Engineer: The target is a baseplate protein J-like domain-containing protein from Mesorhizobium, possibly just one domain of it. The site is mostly helical, mixing acidic, aromatic and aliphatic side chains, and the binder is a nanobody.

Target sequence: MKTHFMLEVRGFNAGETDIRDRLARDPILAADPQLAYVYEAVYEAVYDNPDGLKYCAVLCIGHADRVPAGSEDNRRAEEEKAAQERADNARSWILEMVNDLAYSAGYSPQQDWPNVERAVAYQVGVGAASLATPPGTLSAGLKNRRVEIVIAGVNVDVIDTYDDQKFVLGV

Starting nanobody: EVQLVESGGGLVQTGGSLRLSCTASGSISRFALMGWYRQVPGTQYELVAGITTLGRTHYEDSVKGRFTISRDNAKNTLYLQMNSLKPEDTGMYYCAGQNYVTIKRSWGQGTQVTVSS

A model of the two together, with the target as the first chain:
Amino acid sequence: MKTHFMLEVRGFNAGETDIRDRLARDPILAADPQLAYVYEAVYEAVYDNPDGLKYCAVLCIGHADRVPAGSEDNRRAEEEKAAQERADNARSWILEMVNDLAYSAGYSPQQDWPNVERAVAYQVGVGAASLATPPGTLSAGLKNRRVEIVIAGVNVDVIDTYDDQKFVLGV
Amino acid sequence: EVQLVESGGGLVQTGGSLRLSCTASGSISRFALMGWYRQVPGTQYELVAGITTLGRTHYEDSVKGRFTISRDNAKNTLYLQMNSLKPEDTGMYYCAGQNYVTIKRSWGQGTQVTVSS
């Protein structure tokens, strides 16, 4: 069965692009069980997959707030860069989970392991094209600077459990 | 850094039981995977039993059906119930939790389990 859920992490400061840094400075957020559902999906696909029938795909979508000053070309370039970096860093974080879980199962990260192929991650930055709220305040910036993580899967129990749900964390 | 402290190890005869406990100095909700590891002679720790935040469990084949892992997030404690113990279960058992932000494990100091014939 193919299903998906979404996790959105908000509250990046201006210039902050690494979700790991965002999480590290907020210990309450970093301990939120909804954040762990991403890891659980990767765990099922990579580690707890004895018949190889589980599969998950993770799409990391990076967002920026509207940049308020400068030429339009410069503002758009800055927005696109920040959003893309957020997406790239989120994918890097997912790939660290995949590599560690493959190692915990006794596999080398440099080997072509069947279960390591059961979780794939992609990224896209969308600049400020899809704001969570109208821009212009510090509060709006914290909501707009965010990462969305879409986790889709086949036969992955945590994904089936939270199918069609979106969890918004951070602000 | 959350500290993990194991207890409950000891000497027991073949067929006996032990219950290991691992108490954390802070919330274990930050650990997406917690587990009990046994050091394999030579170089590596082997995951004997693991449990995720949602309660999904994993067991090494040699202990399946005899060991039961559980976690109590309210008490920040991880347990391993070890039944029908065998001499080959002898070893140093470590509690560990994997932080899903850093993807690094926090390790306890270990507790010795010795199963006599």

Analyst: Every structure and outcome here reflects a computer model's view of the interface rather than a laboratory measurement. Numbering runs sequentially along each chain, not by an antibody scheme.

Engineer: The first replacement is Y100Q in CDR3. The tyrosine hydrogen-bonds to the backbone of target A30 and D32 and lies against A30, L35, A36 and Y39. Is predicted binding impaired?

Analyst: Not at all; it's enhanced, and this mutant becomes the working design. Glutamine keeps those hydrogen bonds and the L35 contact, but loses the other packing and a backbone bond to target W93. Binder Q44 gains bonds to target G106 and Y107, while CDR2 loses backbone bonds to target E40. The slimmer polar side chain may let the nanobody settle differently.

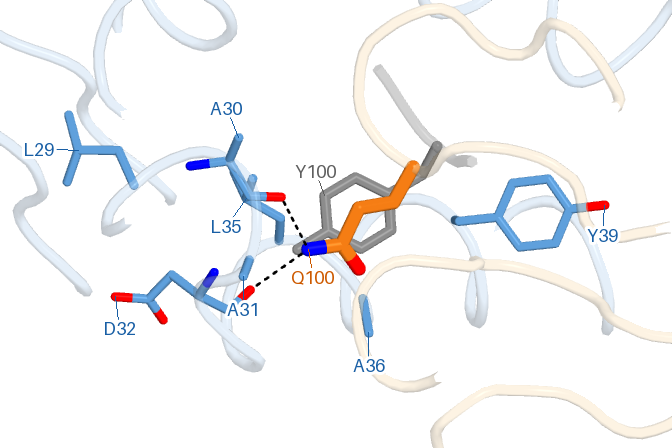
Y100Q near target A30, D32 and L35, with the old side chain gray, the new one orange and target residues blue. The close-ups each come from a single predicted structure, whose polar contacts are dashed; a bond that most other predictions lack is treated as absent in the text.

Engineer: Now V101L with I103V, both in CDR3. The valine touches target R20, L23, A24 and A30; the isoleucine touches W93, E96, M97 and D100. How does predicted affinity compare with the working design?

Analyst: It falls short. Binder L101 trades target A30 for W93, while binder V103 loses W93. This hydrophobic patch may fit the original shapes better, though either replacement could be responsible.

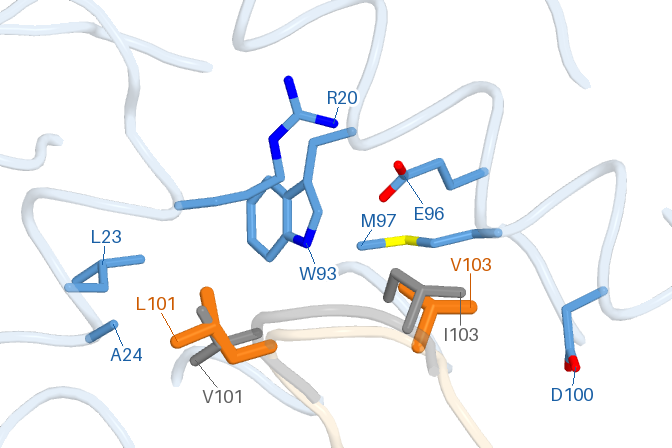
V101L and I103V beside target L23, W93 and M97.

Engineer: Is I103V alone, shortening the side chain against target W93, likely to hurt the interaction?

Analyst: No, the predicted interaction stays about the same, so the working design stands. Valine loses W93 but still reaches target E96, M97 and D100. That suggests the previous setback comes from V101L or the combination.

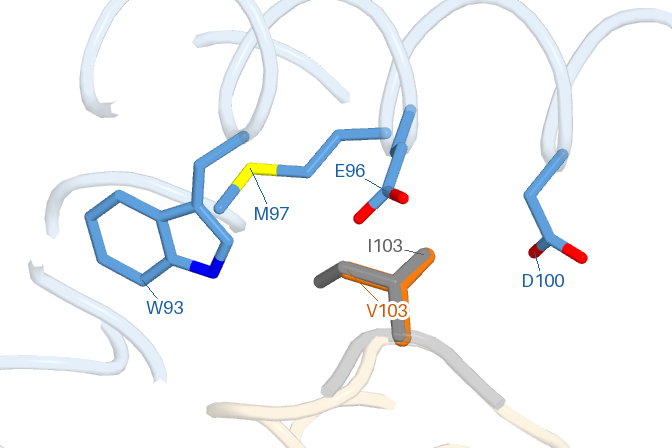
I103V with target W93, E96, M97 and D100.

Engineer: Take Q100M with R105Y. The glutamine bonds to the backbone of target A30 and D32. The CDR3 arginine forms a salt bridge with target D100, bonds to S104 and touches Y103. Does this mutant retain less predicted affinity?

Analyst: Yes, far less, and the pose shifts. Methionine touches target L35 and A36 but cannot make glutamine's side-chain hydrogen bonds, and tyrosine keeps only target Y103. Both polar losses plausibly matter.

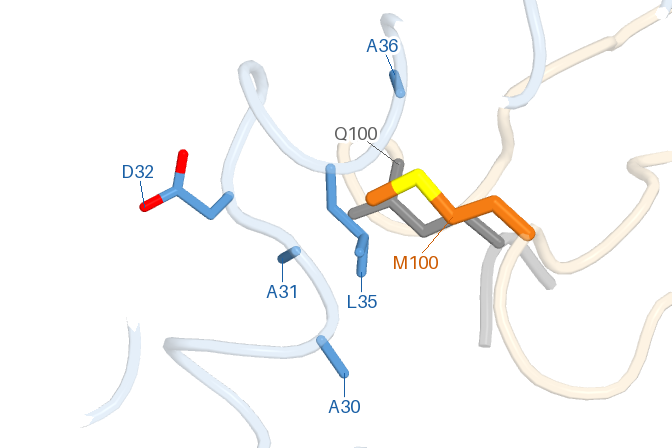
Q100M near target A30, D32, L35 and A36.

Engineer: In CDR2, R56 forms salt bridges with target E40, E44, D48 and D157, though target K54 is also close. Is R56D likely to strengthen binding?

Analyst: No, it's predicted to weaken it. The salt bridges vanish, and aspartate puts a negative charge beside target E40 and E44. Attraction probably turns into repulsion.

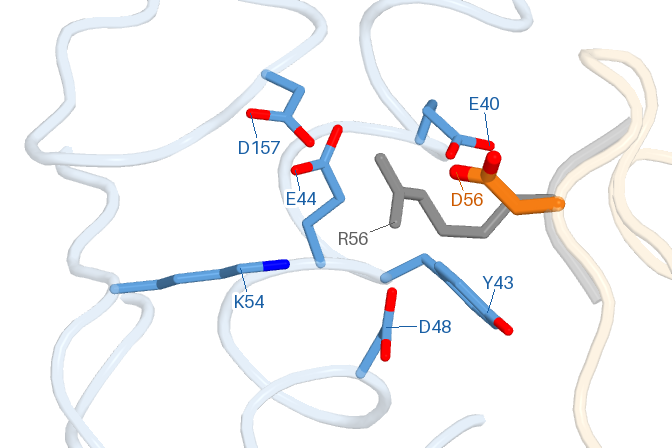
R56D facing target E40, E44, D48 and D157.

Engineer: Consider L54Y with Q100Y. The CDR2 leucine rests against target Y37 and E40, and the glutamine bonds to the backbone of target A30 and D32. Is modelled binding impaired?

Analyst: Yes, severely. Binder Y54 adds a bond to the backbone of target P33, and Y100 adds contacts with target A31 and A36, while binder Q44 loses target Y107. The rings may disturb the overall fit, but the local contacts don't explain so large a drop.

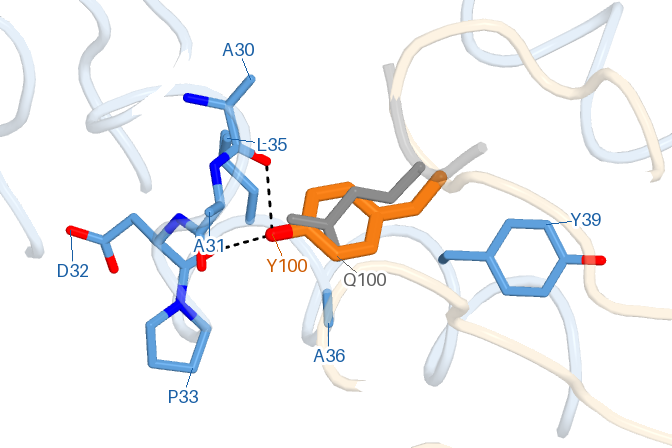
Q100Y among target A30, A31, D32 and L35.

Engineer: R105M replaces the arginine that engages target D100, Y103 and S104. How does it compare in predicted affinity?

Analyst: It falls far short, and the model finds no reliable placement for the nanobody. There are no new contacts to interpret, but methionine is long and uncharged, so losing the charge opposite target D100 is a likely cause.

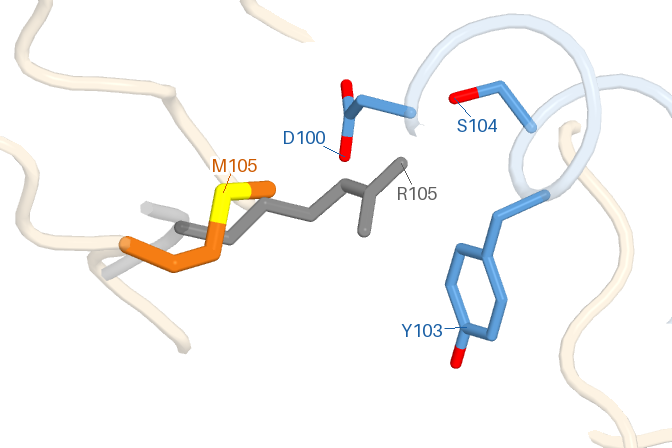
R105M laid onto the earlier design's pose, near target D100, Y103 and S104.

Engineer: Is V101W with R105Q likely to hurt? The valine sits by target L23 and A30, and the arginine pairs with target D100.

Analyst: Yes, the predicted damage is large. Tryptophan keeps valine's neighbors and adds packing against target W93, but glutamine only grazes target S104. The missing salt bridge fits the R105M result, although tryptophan's bulk may contribute.

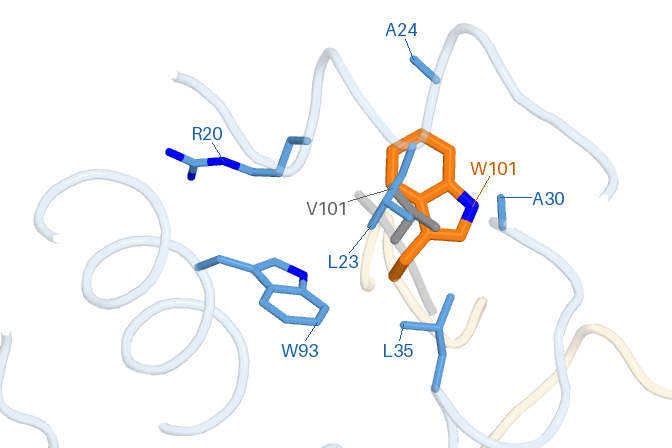
V101W amid target R20, L23, A30 and W93.

Engineer: Q98 in CDR3 hydrogen-bonds to target Y39 and D100. Does Q98R retain less predicted affinity?

Analyst: No, about the same, and it isn't adopted. Arginine gains a salt bridge with target D100 and a bond to S104 but gives up Y39, and binder Q44 loses contacts. The gains and losses may cancel.

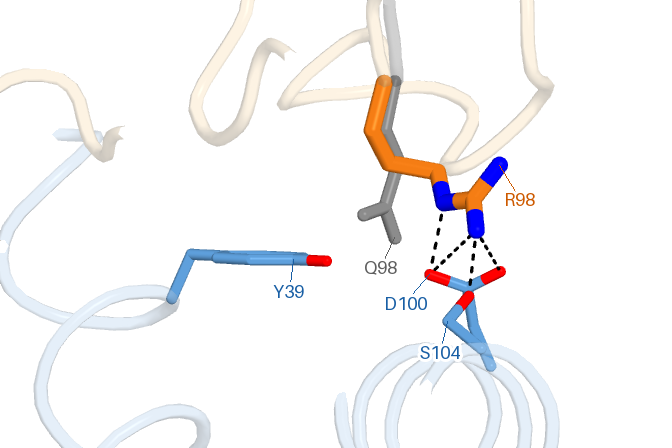
Q98R with target Y39, D100 and S104.

Engineer: Is R56K with V101F likely to strengthen binding? The arginine faces the target's acidic cluster, and the valine touches target R20, L23, A24 and A30.

Analyst: No, it's predicted to weaken it greatly. Lysine keeps salt bridges to target E44, D48 and D157 but loses E40 and Y43; phenylalanine loses target R20. Arginine's broader charged group may matter, or the ring may fit poorly. This pair can't distinguish them.

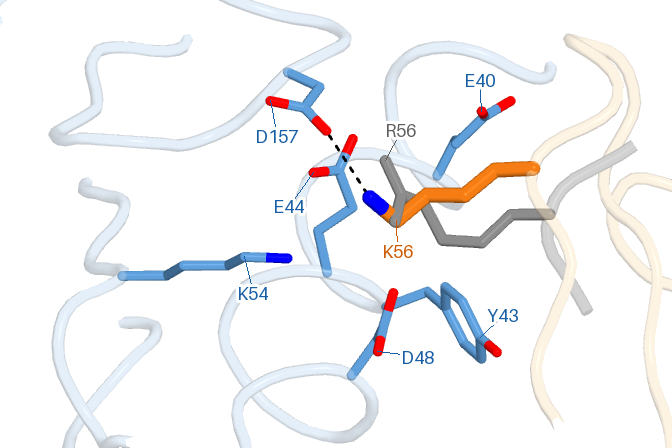
R56K near target E40, E44, D48 and D157.

Engineer: A32 in CDR1 touches target Y39, and binder L54 touches target Y37 and E40. Is predicted binding impaired by A32W with L54M?

Analyst: Yes, it's impaired. Tryptophan additionally reaches target Y43 and L101, and methionine reaches V158, but binder L33 loses target Y39. Added bulk may displace existing contacts, though neither replacement is isolated.

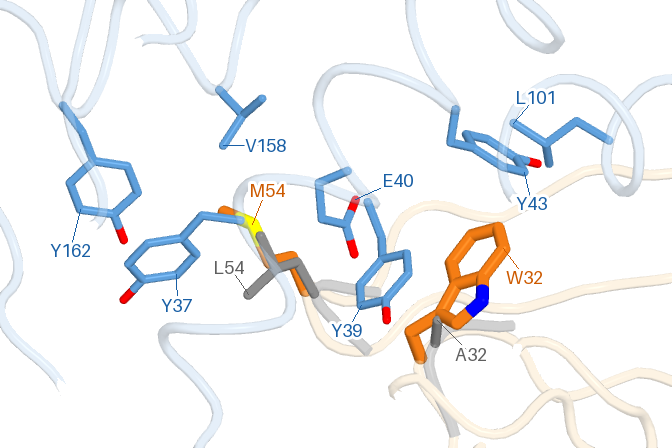
A32W and L54M beside target Y37, Y39, E40 and Y43.

Engineer: In CDR2, T52 hydrogen-bonds to target E40 and touches Y43, while binder V101 bonds through its backbone to target W93. How does T52A with V101P compare in predicted affinity?

Analyst: It falls far short, with no dependable pose. Alanine lacks threonine's hydroxyl, and proline has no backbone amide hydrogen and constrains the loop. Either could undo the interface.

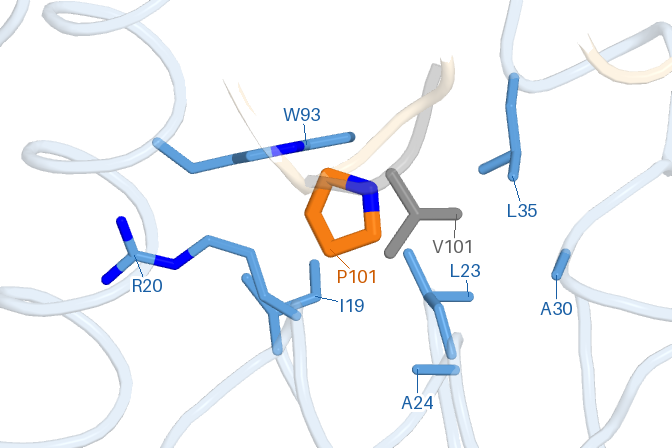
V101P laid onto the earlier design's pose, near target L23, A30 and W93.

Engineer: Is H58N with R105K likely to hurt? The CDR2 histidine lies against target Y47, and the arginine engages target D100, Y103 and S104.

Analyst: No, it's predicted to help, and both replacements enter the working design. Asparagine keeps target Y47 and adds a hydrogen bond to D48. Lysine retains only the salt bridge to target D100, which suggests that charge is the key feature there. The gain can't be assigned to either alone.

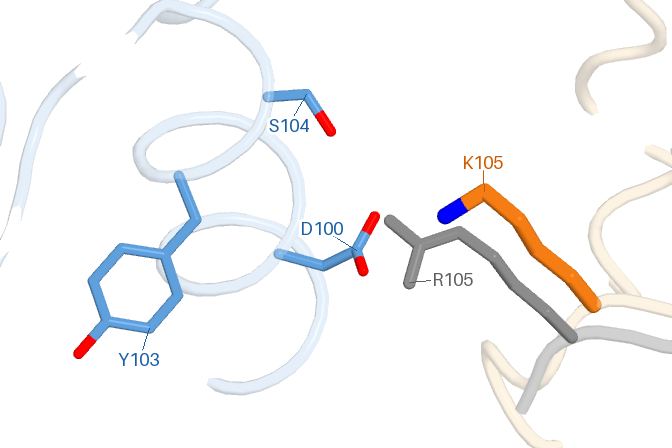
R105K with target D100, Y103 and S104.

Engineer: R30 in CDR1 touches target A31, and binder R56 still bridges the acidic cluster. Does R30V with R56Y retain less predicted affinity?

Analyst: Yes, far less. Valine keeps target A31, while tyrosine lies against target E40 and E44 without any salt bridge. The lost charge pairing is the likelier cause.

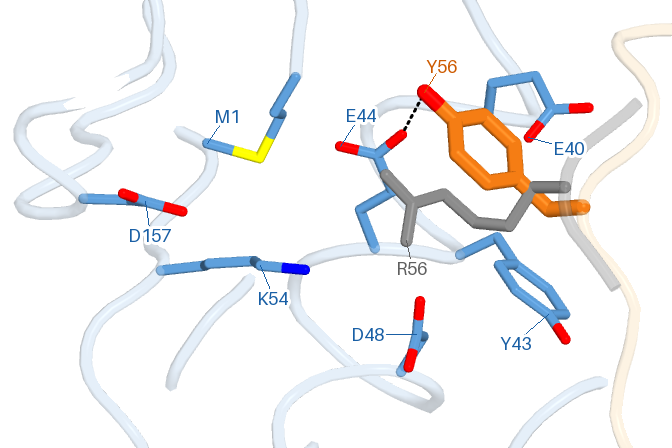
R56Y beside target E40, E44, D48 and D157.

Engineer: T53 in CDR2 touches target A36. Is T53I with R56Y, again replacing the arginine at the acidic cluster, likely to strengthen binding?

Analyst: No, predicted binding is much weaker. Isoleucine adds target P33, and tyrosine touches target E40 and D157 but cannot pair charges with them. Two large drops sharing R56Y point toward that replacement, without isolating it.

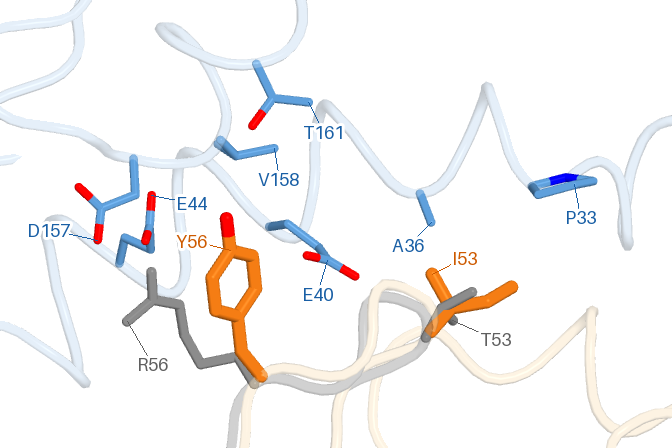
T53I and R56Y near target P33, A36, E40 and D157.

Engineer: Is predicted binding impaired by Q98T, replacing the glutamine that bonds to target Y39 and D100?

Analyst: No, it's enhanced, and threonine joins the working design. It touches both residues and keeps a hydrogen bond to target D100. Binder Y37 and the backbone of binder L47 gain bonds to target S104, so the shorter side chain may let the framework approach more closely.

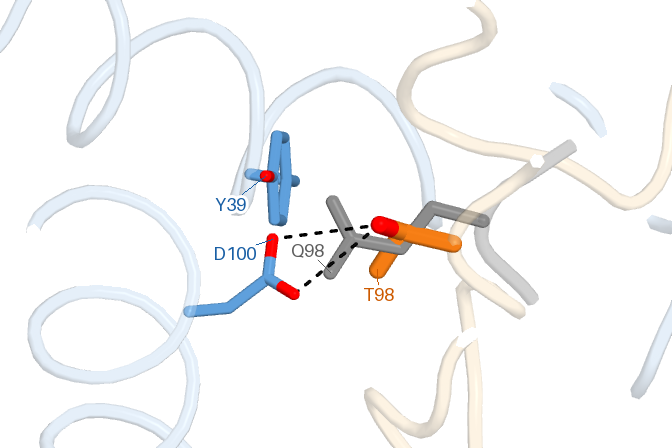
Q98T with target Y39 and D100.

Engineer: The threonine now bonds to target D100, and binder Q100 to the backbone of target A30 and D32. How does T98Q with Q100Y compare in predicted affinity?

Analyst: It falls far short. Glutamine regains the bond to target Y39 and tyrosine its broader packing, but binder Y37 loses target S104. This reverses two individually favorable replacements, supporting the idea that smaller side chains here seat the framework better.

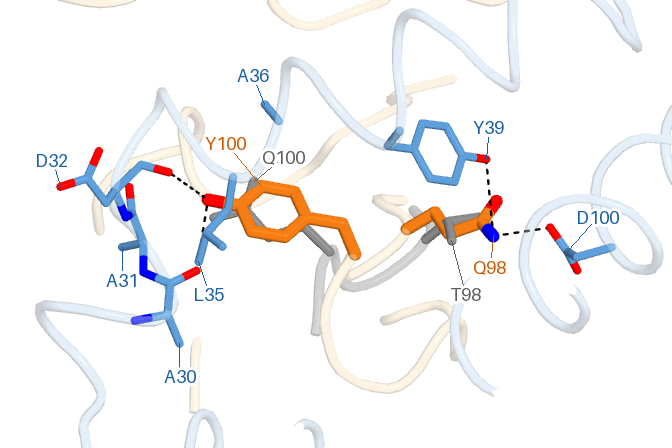
T98Q and Q100Y among target A30, D32, Y39 and D100.

Engineer: Is V101I likely to hurt? The valine touches target R20, L23, A24 and A30, with a backbone bond to W93.

Analyst: No, the predicted interaction stays about the same, so valine stays. Isoleucine keeps all those contacts, though a few elsewhere are lost. Its similar branching near the backbone probably explains the tolerance.

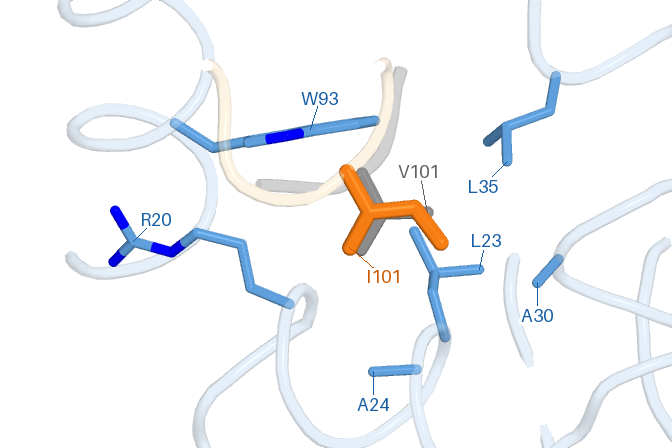
V101I amid target R20, L23, A24, A30 and W93.

Engineer: Which design is best overall?

Analyst: The one carrying H58N, Q98T, Q100Q's parent change Y100Q, and R105K. It is predicted to bind far better than the start, with a confidently modelled interface.

Final nanobody: EVQLVESGGGLVQTGGSLRLSCTASGSISRFALMGWYRQVPGTQYELVAGITTLGRTNYEDSVKGRFTISRDNAKNTLYLQMNSLKPEDTGMYYCAGTNQVTIKKSWGQGTQVTVSS

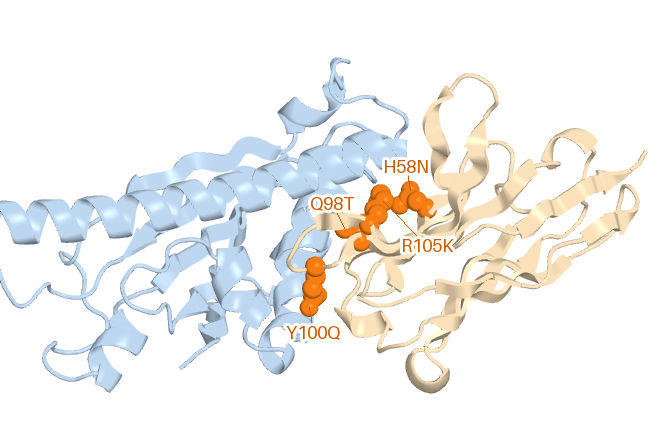
The final complex, with the target pale blue, the binder pale orange and side chains that differ from the start as orange spheres.

Engineer: What does this target want from a binder?

Analyst: The predictions favor two positive charges: arginine at binder position 56, facing target E40, E44, D48 and D157, and lysine or arginine at binder 105, facing target D100. They favor threonine at binder 98 and glutamine at 100, which keep hydrogen bonds and seem to let the framework reach target S104 and G106. Valine or isoleucine suits binder 101 and 103, near target L23, W93 and M97. The best design also has binder T52 bonding to target E40, N58 against target Y47, and A32 and L33 against target Y39, though their individual contributions are unresolved.

The predictions argue against losing either positive charge or putting tyrosine at binder 100. Mutants with rings at binder 32, 54 or 101, or proline at 101, also fare poorly, though always alongside another replacement. Extra contact from a bigger side chain is no guarantee of better predicted binding.